# Reading a nanobody interface on an ImmA/IrrE family protein

A glutamate projects from the first helix of this target, an ImmA/IrrE family metallo-endopeptidase from Bacillales, placing a negative charge beside a patch of aromatic side chains. The binder that faces it is a 113-residue nanobody.

Target sequence: MWIENKVEELFKKHKTNDPLEIAGNLNIQINQFDLGNTYGFFQHCYRKKIINVNINLDESWKKFVIAHELGHAILHPNTNTPFLKRNTLQSIEKIEREANYFACYLLLFNTEPESFVEKKYYLAFHGIPSEMEIFIGGNEYI

Starting nanobody: EVQLVESGGGVVQPGGSLRLSCVASRITSSIPLMAWYRQTPGNQRDWLATISYAGTTNYADSVKGRFTVSRDNAKNTVYLQMNSLRPEDTALYYCRDPFRDYWGQGTLVTVSS

In silico complex, binder last:
Amino acid sequence: MWIENKVEELFKKHKTNDPLEIAGNLNIQINQFDLGNTYGFFQHCYRKKIINVNINLDESWKKFVIAHELGHAILHPNTNTPFLKRNTLQSIEKIEREANYFACYLLLFNTEPESFVEKKYYLAFHGIPSEMEIFIGGNEYI
Amino acid sequence: EVQLVESGGGVVQPGGSLRLSCVASRITSSIPLMAWYRQTPGNQRDWLATISYAGTTNYADSVKGRFTVSRDNAKNTVYLQMNSLRPEDTALYYCRDPFRDYWGQGTLVTVSS
């Protein structure tokens, strides 16, 4: 699939699945400020790419939001993309599903093998919100 | 949709060795995490080993030191080298993509004297 190919290309080039490191290597600016009920959004103007993240999120959520907005930067660089909010986390809109899938695939790419019996604990350990379980199969991860 | 196909199963004497393969097809990228399981009749599938994209491994205690997992990302193939086989290793062996929860059909290993 094309999204998986993009993630593998990023990992091979940058030697990391950390969305913050990848954004830095790509000269994508990361801004953090109070966004109220918005988790984050991606901006592209005048050849400058910016990921905006709500400063009030915990570190796990910030990582997921950065991965989601990085997905827009990689997959949808020339498209106006929606703001990510709690009530749109499971949007059926194609570009939002693609960014969510990108984020999940990236954050789980080359993860350290661990013996987890329940999917939800594995996902939480790797910064995947429970709302994203629809992109990850099975009742148990390991 | 990813398709996983195991091969290399067969009949072997106790103390013997086998090498299983799991080939992933209908994909253009490497699978980021692969796992091996086995199942005996009437029982749940038991986790054996996991390997990351870059080759970091983890093993169940029951097989540590006897089984080795490896991968060739260019071929989308994961291997399970099984050494010092015991009759209790007789099972149907599966590979799994845990991210998308795809399973292979399984390959039968029989260890009998």

All structures and binding effects here are computed predictions, not experimental findings. Numbering runs sequentially along each chain rather than by an antibody scheme. Each round makes replacements in the baseline, the best design so far, and is judged against it.

## Round 1

Does Y53N do anything to binding at all?

Yes, it is predicted to weaken it greatly. In the binder's CDR2, Tyr53 hydrogen-bonds to the target's Glu8, packs against Glu8, Phe11, Phe109 and Asn110, and bonds to Asn110 through its backbone. The variant has no reliable pose, but asparagine is probably too short to cover that surface.

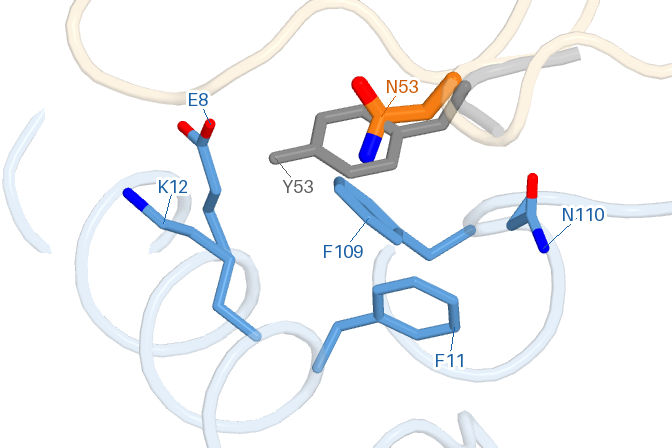
Y53N laid onto the baseline pose near Glu8, Phe11 and Phe109, with the old side chain gray, the new one orange and target residues blue. Throughout, dashed lines are the polar contacts of just the one model drawn; a bond that most other predictions lack is treated as absent in the text.

## Round 2

What is the best estimate for I51L with Y53H: stronger, weaker or preserved binding?

Much weaker, by this estimate, and the binder's placement becomes uncertain. Ile51 in CDR2 has no steady contact with the target. Histidine keeps a ring at position 53, but a smaller, more polar one that may not span the target's Glu8 and phenylalanines. Neither replacement is tested alone.

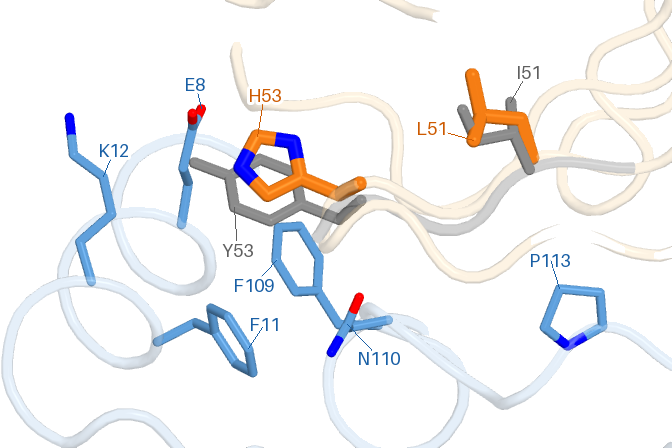
Y53H and I51L laid onto the baseline pose near target Glu8, Phe11, Phe109 and Pro113.

## Round 3

What should we expect S29N and S52G to do to binding strength?

Probably weaken it. Ser29 in CDR1 nestles against the target's Glu4, Asn5 and Glu8, with a backbone hydrogen bond to Asn5. Ser52 in CDR2 bonds to target Asn110 and touches Pro113. Asparagine adds bulk and glycine removes a hydroxyl. Either could matter, and no dependable pose emerges to tell them apart.

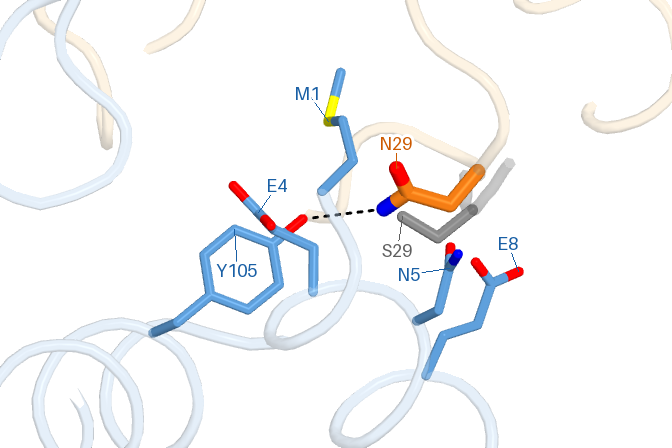
S29N beside target Glu4, Asn5 and Glu8.

## Round 4

Would P32L with F99R likely compromise the binder's hold?

Yes, the modelled hold suffers severely. Pro32 in CDR1 rests on the target's Tyr105 and Phe109. Phe99 in CDR3 lies among target Tyr101, Cys104, Tyr105, Leu108 and Ile136, and the backbones of Phe99 and target Gly137 share a hydrogen bond. The new arrangement is unresolved, but a charge probably suits this oily pocket poorly, and losing proline may loosen CDR1.

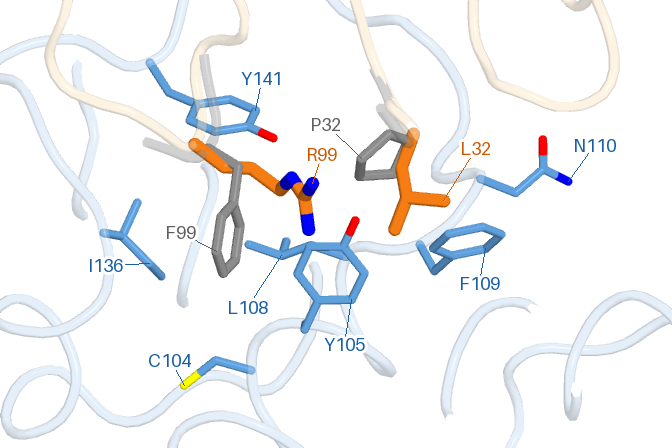
F99R and P32L laid onto the baseline pose near target Cys104, Tyr105, Leu108 and Phe109.

## Round 5

Good or bad for binding: R100L?

Bad, the prediction says. Arg100 in CDR3 forms a salt bridge with the target's Glu4, which uncharged leucine cannot do. No trustworthy pose remains, but this lone replacement suggests that the charge pair helps hold the binder in place.

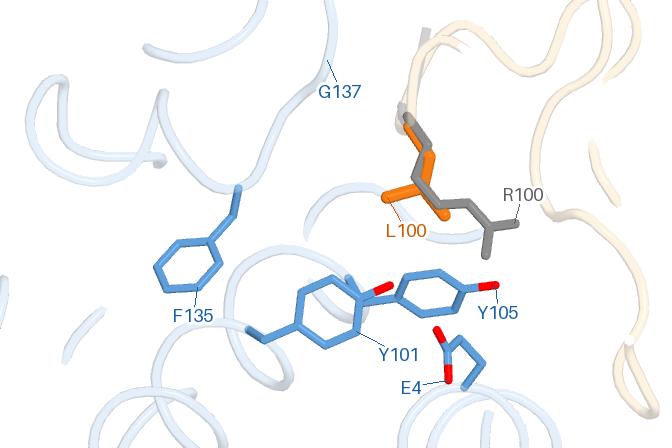
R100L near target Glu4, Tyr101 and Tyr105.

## Round 6

Does the Y53I variant outperform the baseline at binding?

No, it is predicted to fall far short, with no settled placement. Isoleucine is hydrophobic, but it has neither a flat ring for the target's Phe11 and Phe109 nor a hydroxyl for Glu8. An oily side chain alone appears insufficient here.

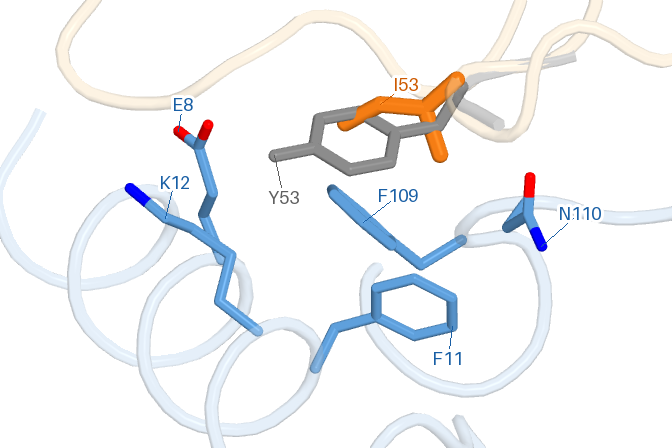
Y53I laid onto the baseline pose near target Glu8, Phe11 and Phe109.

## Round 7

Does P98L make any difference to binding?

Yes, it is predicted to strengthen it. Pro98 in CDR3 only grazes the target's Gly137 and Ile142, whereas leucine packs against target Tyr141. The longer nonpolar side chain seems to reach surface that proline leaves unused. P98L joins the baseline.

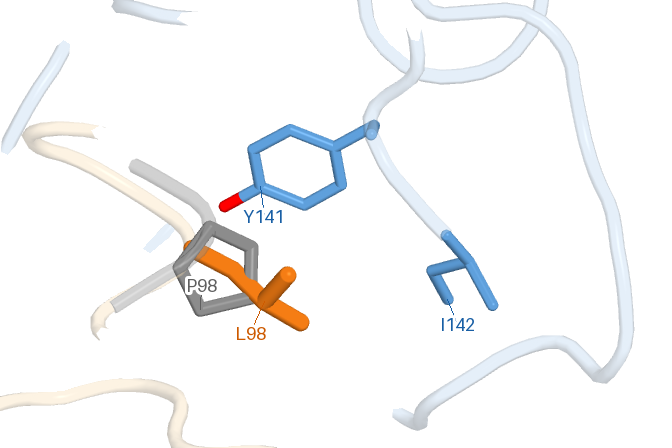
P98L beside target Tyr141 and Ile142.

## Round 8

By the best estimate, do S29F and Y53I strengthen, weaken or preserve binding?

They weaken it greatly, by this estimate, leaving the pose undetermined. Phenylalanine puts a bulky ring where the binder's Ser29 fits against target Glu4 and Asn5. However, Y53I alone already brings a large drop in round 6, so this says little about position 29.

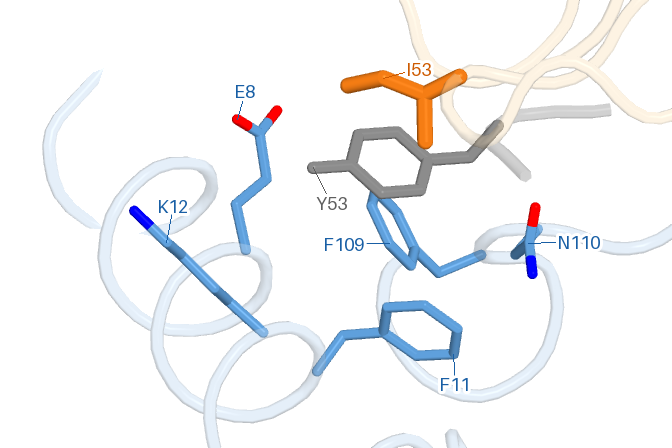
Y53I near target Glu8, Phe11, Phe109 and Asn110.

## Round 9

What would S52R and R100K be expected to do to binding, if anything?

Probably weaken it. Lys100 keeps the salt bridge to the target's Glu4. Arg52 lies against target Asn110 and Thr111 but lacks serine's hydrogen bond to Asn110, and the binder's Thr50 loses contact with target Pro113. That points toward a poorer CDR2 fit, although lysine may share responsibility.

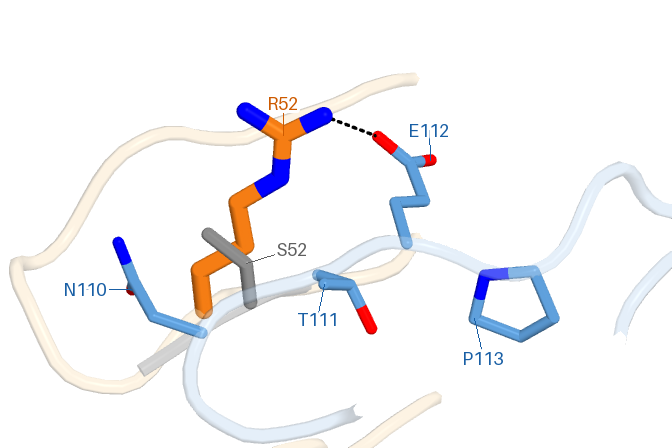
S52R beside target Asn110, Thr111 and Pro113.

## Round 10

Are P32I and S52L likely to compromise the hold on the target?

Yes, a large loss is predicted, and the binder cannot be placed with confidence. Isoleucine gives up the compact ring that sits on target Tyr105 and Phe109, while leucine cannot supply Ser52's hydrogen bond to target Asn110. Both changes echo earlier setbacks, though neither position is varied alone.

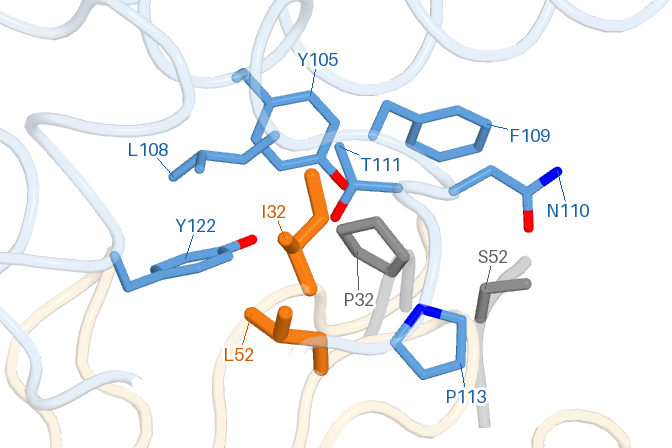
P32I and S52L near target Tyr105, Phe109 and Asn110.

## Round 11

Are A54D and T56E good or bad for binding?

Bad, as modelled. In CDR2, Asp54 keeps alanine's backbone bond to the target's Asn110 and adds packing and another hydrogen bond there. But where Thr56 merely brushes target Glu112, Glu56 brings a like charge close. The binder's Asp101 also loses its contacts with target Gly138. Repulsion plausibly outweighs the added bond, though the pair is not separated.

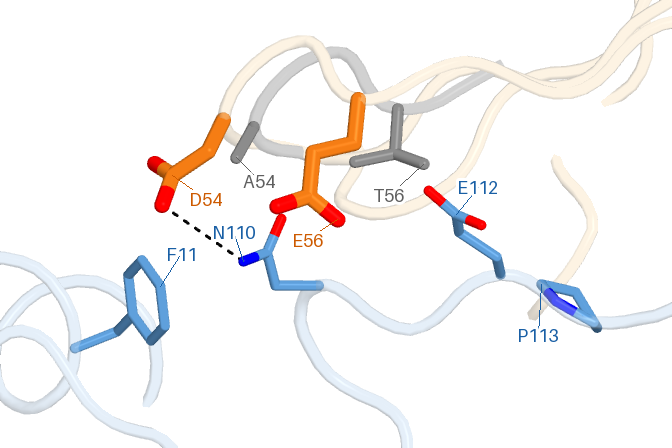
A54D and T56E near target Phe11, Asn110 and Glu112.

## Round 12

Does the variant with L33V and T50A outperform the baseline?

Yes, it is predicted to bind better. Leu33 in CDR1 only skims the target's Thr111, Pro113 and Tyr122, while valine packs against Asn110. In CDR2, Ala50 keeps threonine's contact with target Pro113.

Nearby, the binder's Ser52 now touches Pro113, and its Asn58 and Tyr37 bond to the target backbone at Pro113 and Phe116. CDR3 loses hydrogen bonds to target Gly137 and Gly138. The two smaller side chains may together let this target loop settle closer. Both are carried forward.

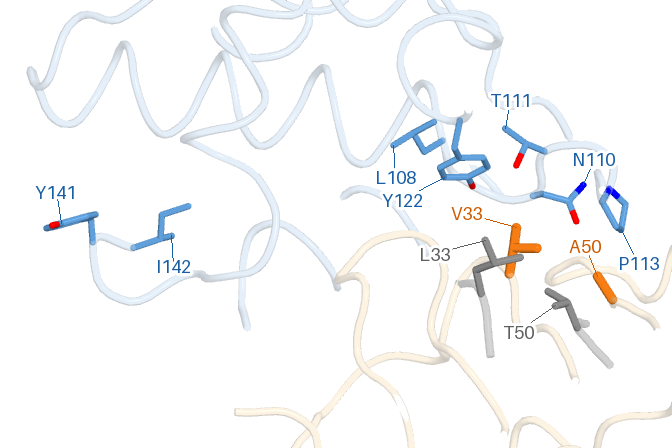
L33V and T50A near target Asn110, Thr111 and Pro113.

## Round 13

Does T57S do anything to binding?

Not really, it is predicted to be about neutral. Threonine and serine alike make only glancing contact with the target's Pro113 from CDR2, so the missing methyl group seems unimportant. The binder's Arg96 loses a hydrogen bond to the backbone of target Phe116 at no evident cost. The baseline keeps Thr57.

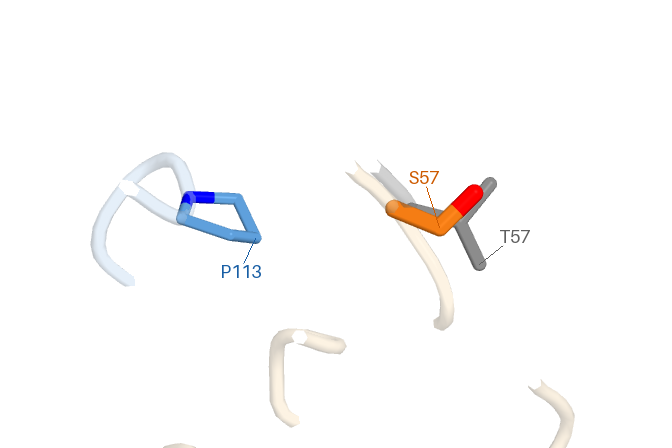
T57S beside target Pro113.

## Round 14

What is the best estimate of how Y53R and A54S affect binding?

They weaken it greatly, by this estimate. Arginine could in principle pair with the target's Glu8, but no credible pose forms, and its flexible chain is probably a poor substitute for tyrosine's ring. Ala54 bonds to target Asn110 through its backbone, which serine could also do. Suspicion falls on position 53, though A54S is not isolated.

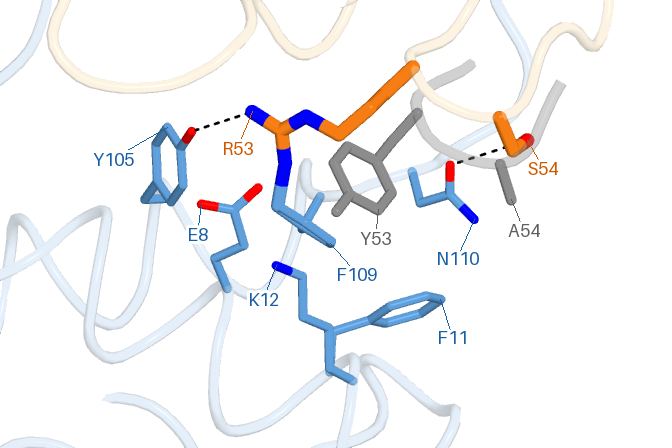
Y53R and A54S near target Glu8, Phe11, Phe109 and Asn110.

## Round 15

What should S30N and D101G be expected to do to the strength of binding?

Probably strengthen it. In CDR1, Asn30 keeps serine's side-chain and backbone bonds to the target's Glu8 but drops the backbone bond to Tyr105. In CDR3, Asp101 rests against target Lys119, whereas glycine scarcely reaches target Gly137.

The binder's Phe99 regains its backbone bond to Gly137, and Tyr53 adds contact with target Lys12. Meanwhile, the binder's Tyr37 and Arg96 lose bonds to the target backbone at Phe116 and Val117. Glycine may free CDR3 to seat better, but these mixed changes do not clearly explain the gain. Both replacements enter the baseline.

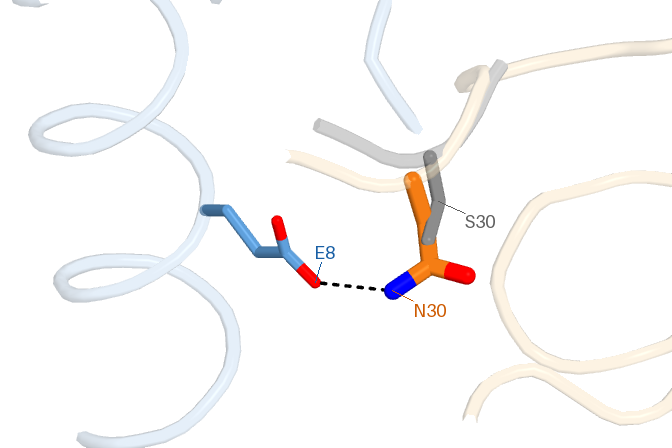
S30N beside target Glu8.

## Round 16

Would F99W with G101L likely compromise the hold?

Yes, the computed hold is far weaker. Trp99 keeps phenylalanine's contacts and adds the target's Phe135 and Gly137 to its packing. Leu101 reaches target Lys119, Tyr122 and Leu123, which glycine does not.

However, the pose shifts. The binder's Val33 and Trp47 gain packing, but its Thr28 and Ser29 lose their hydrogen bonds to target Asn5, and Ser29 leaves Glu4. The combined bulk in CDR3 may lever CDR1 away from the first helix. The baseline is unchanged.

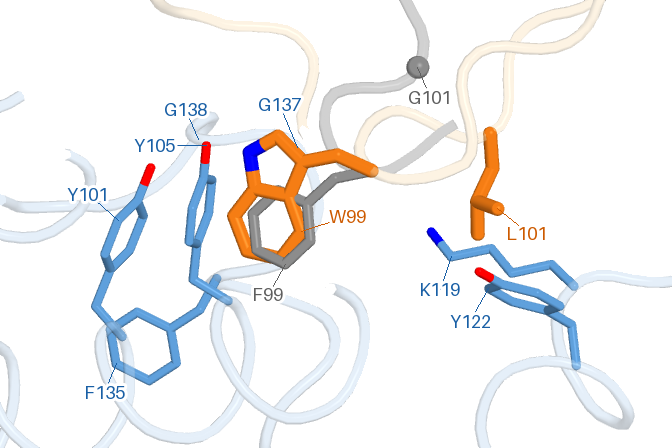
F99W and G101L near target Tyr101, Tyr105, Lys119, Tyr122 and Phe135.

## What the target wants from a binder

The best design comes from round 15 and carries S30N, L33V, T50A, P98L and D101G. It has a confidently modelled interface and is predicted to bind far better than the start.

Final nanobody: EVQLVESGGGVVQPGGSLRLSCVASRITSNIPVMAWYRQTPGNQRDWLAAISYAGTTNYADSVKGRFTVSRDNAKNTVYLQMNSLRPEDTALYYCRDLFRGYWGQGTLVTVSS

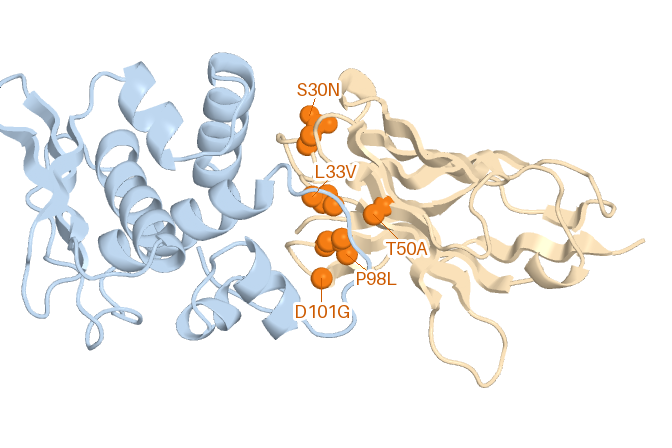
The whole final complex, with the target pale blue, the binder pale orange and side chains that differ from the start as orange spheres.

The predictions favor tyrosine at binder position 53 most clearly: its ring meets the target's Phe11 and Phe109 while its hydroxyl reaches Glu8. They also favor a positive side chain at 100, preferably the existing arginine, opposite target Glu4, and leucine over proline at 98.

Paired replacements give more tentative support to Phe99 in the hydrophobic pocket, Pro32 against target Tyr105 and Phe109, and a small hydrogen-bonding serine at 52 beside target Asn110. Compact polar residues at binder positions 28 to 30 suit the target's Asn5 and Glu8. Small side chains at 33, 50 and 101 accompany the predicted gains.

The predictions discourage replacing Tyr53, placing an acid near the target's Glu112, putting a charge at binder position 99, or enlarging 99 and 101 together. Extra contacts appear to help only when the existing ones stay in place.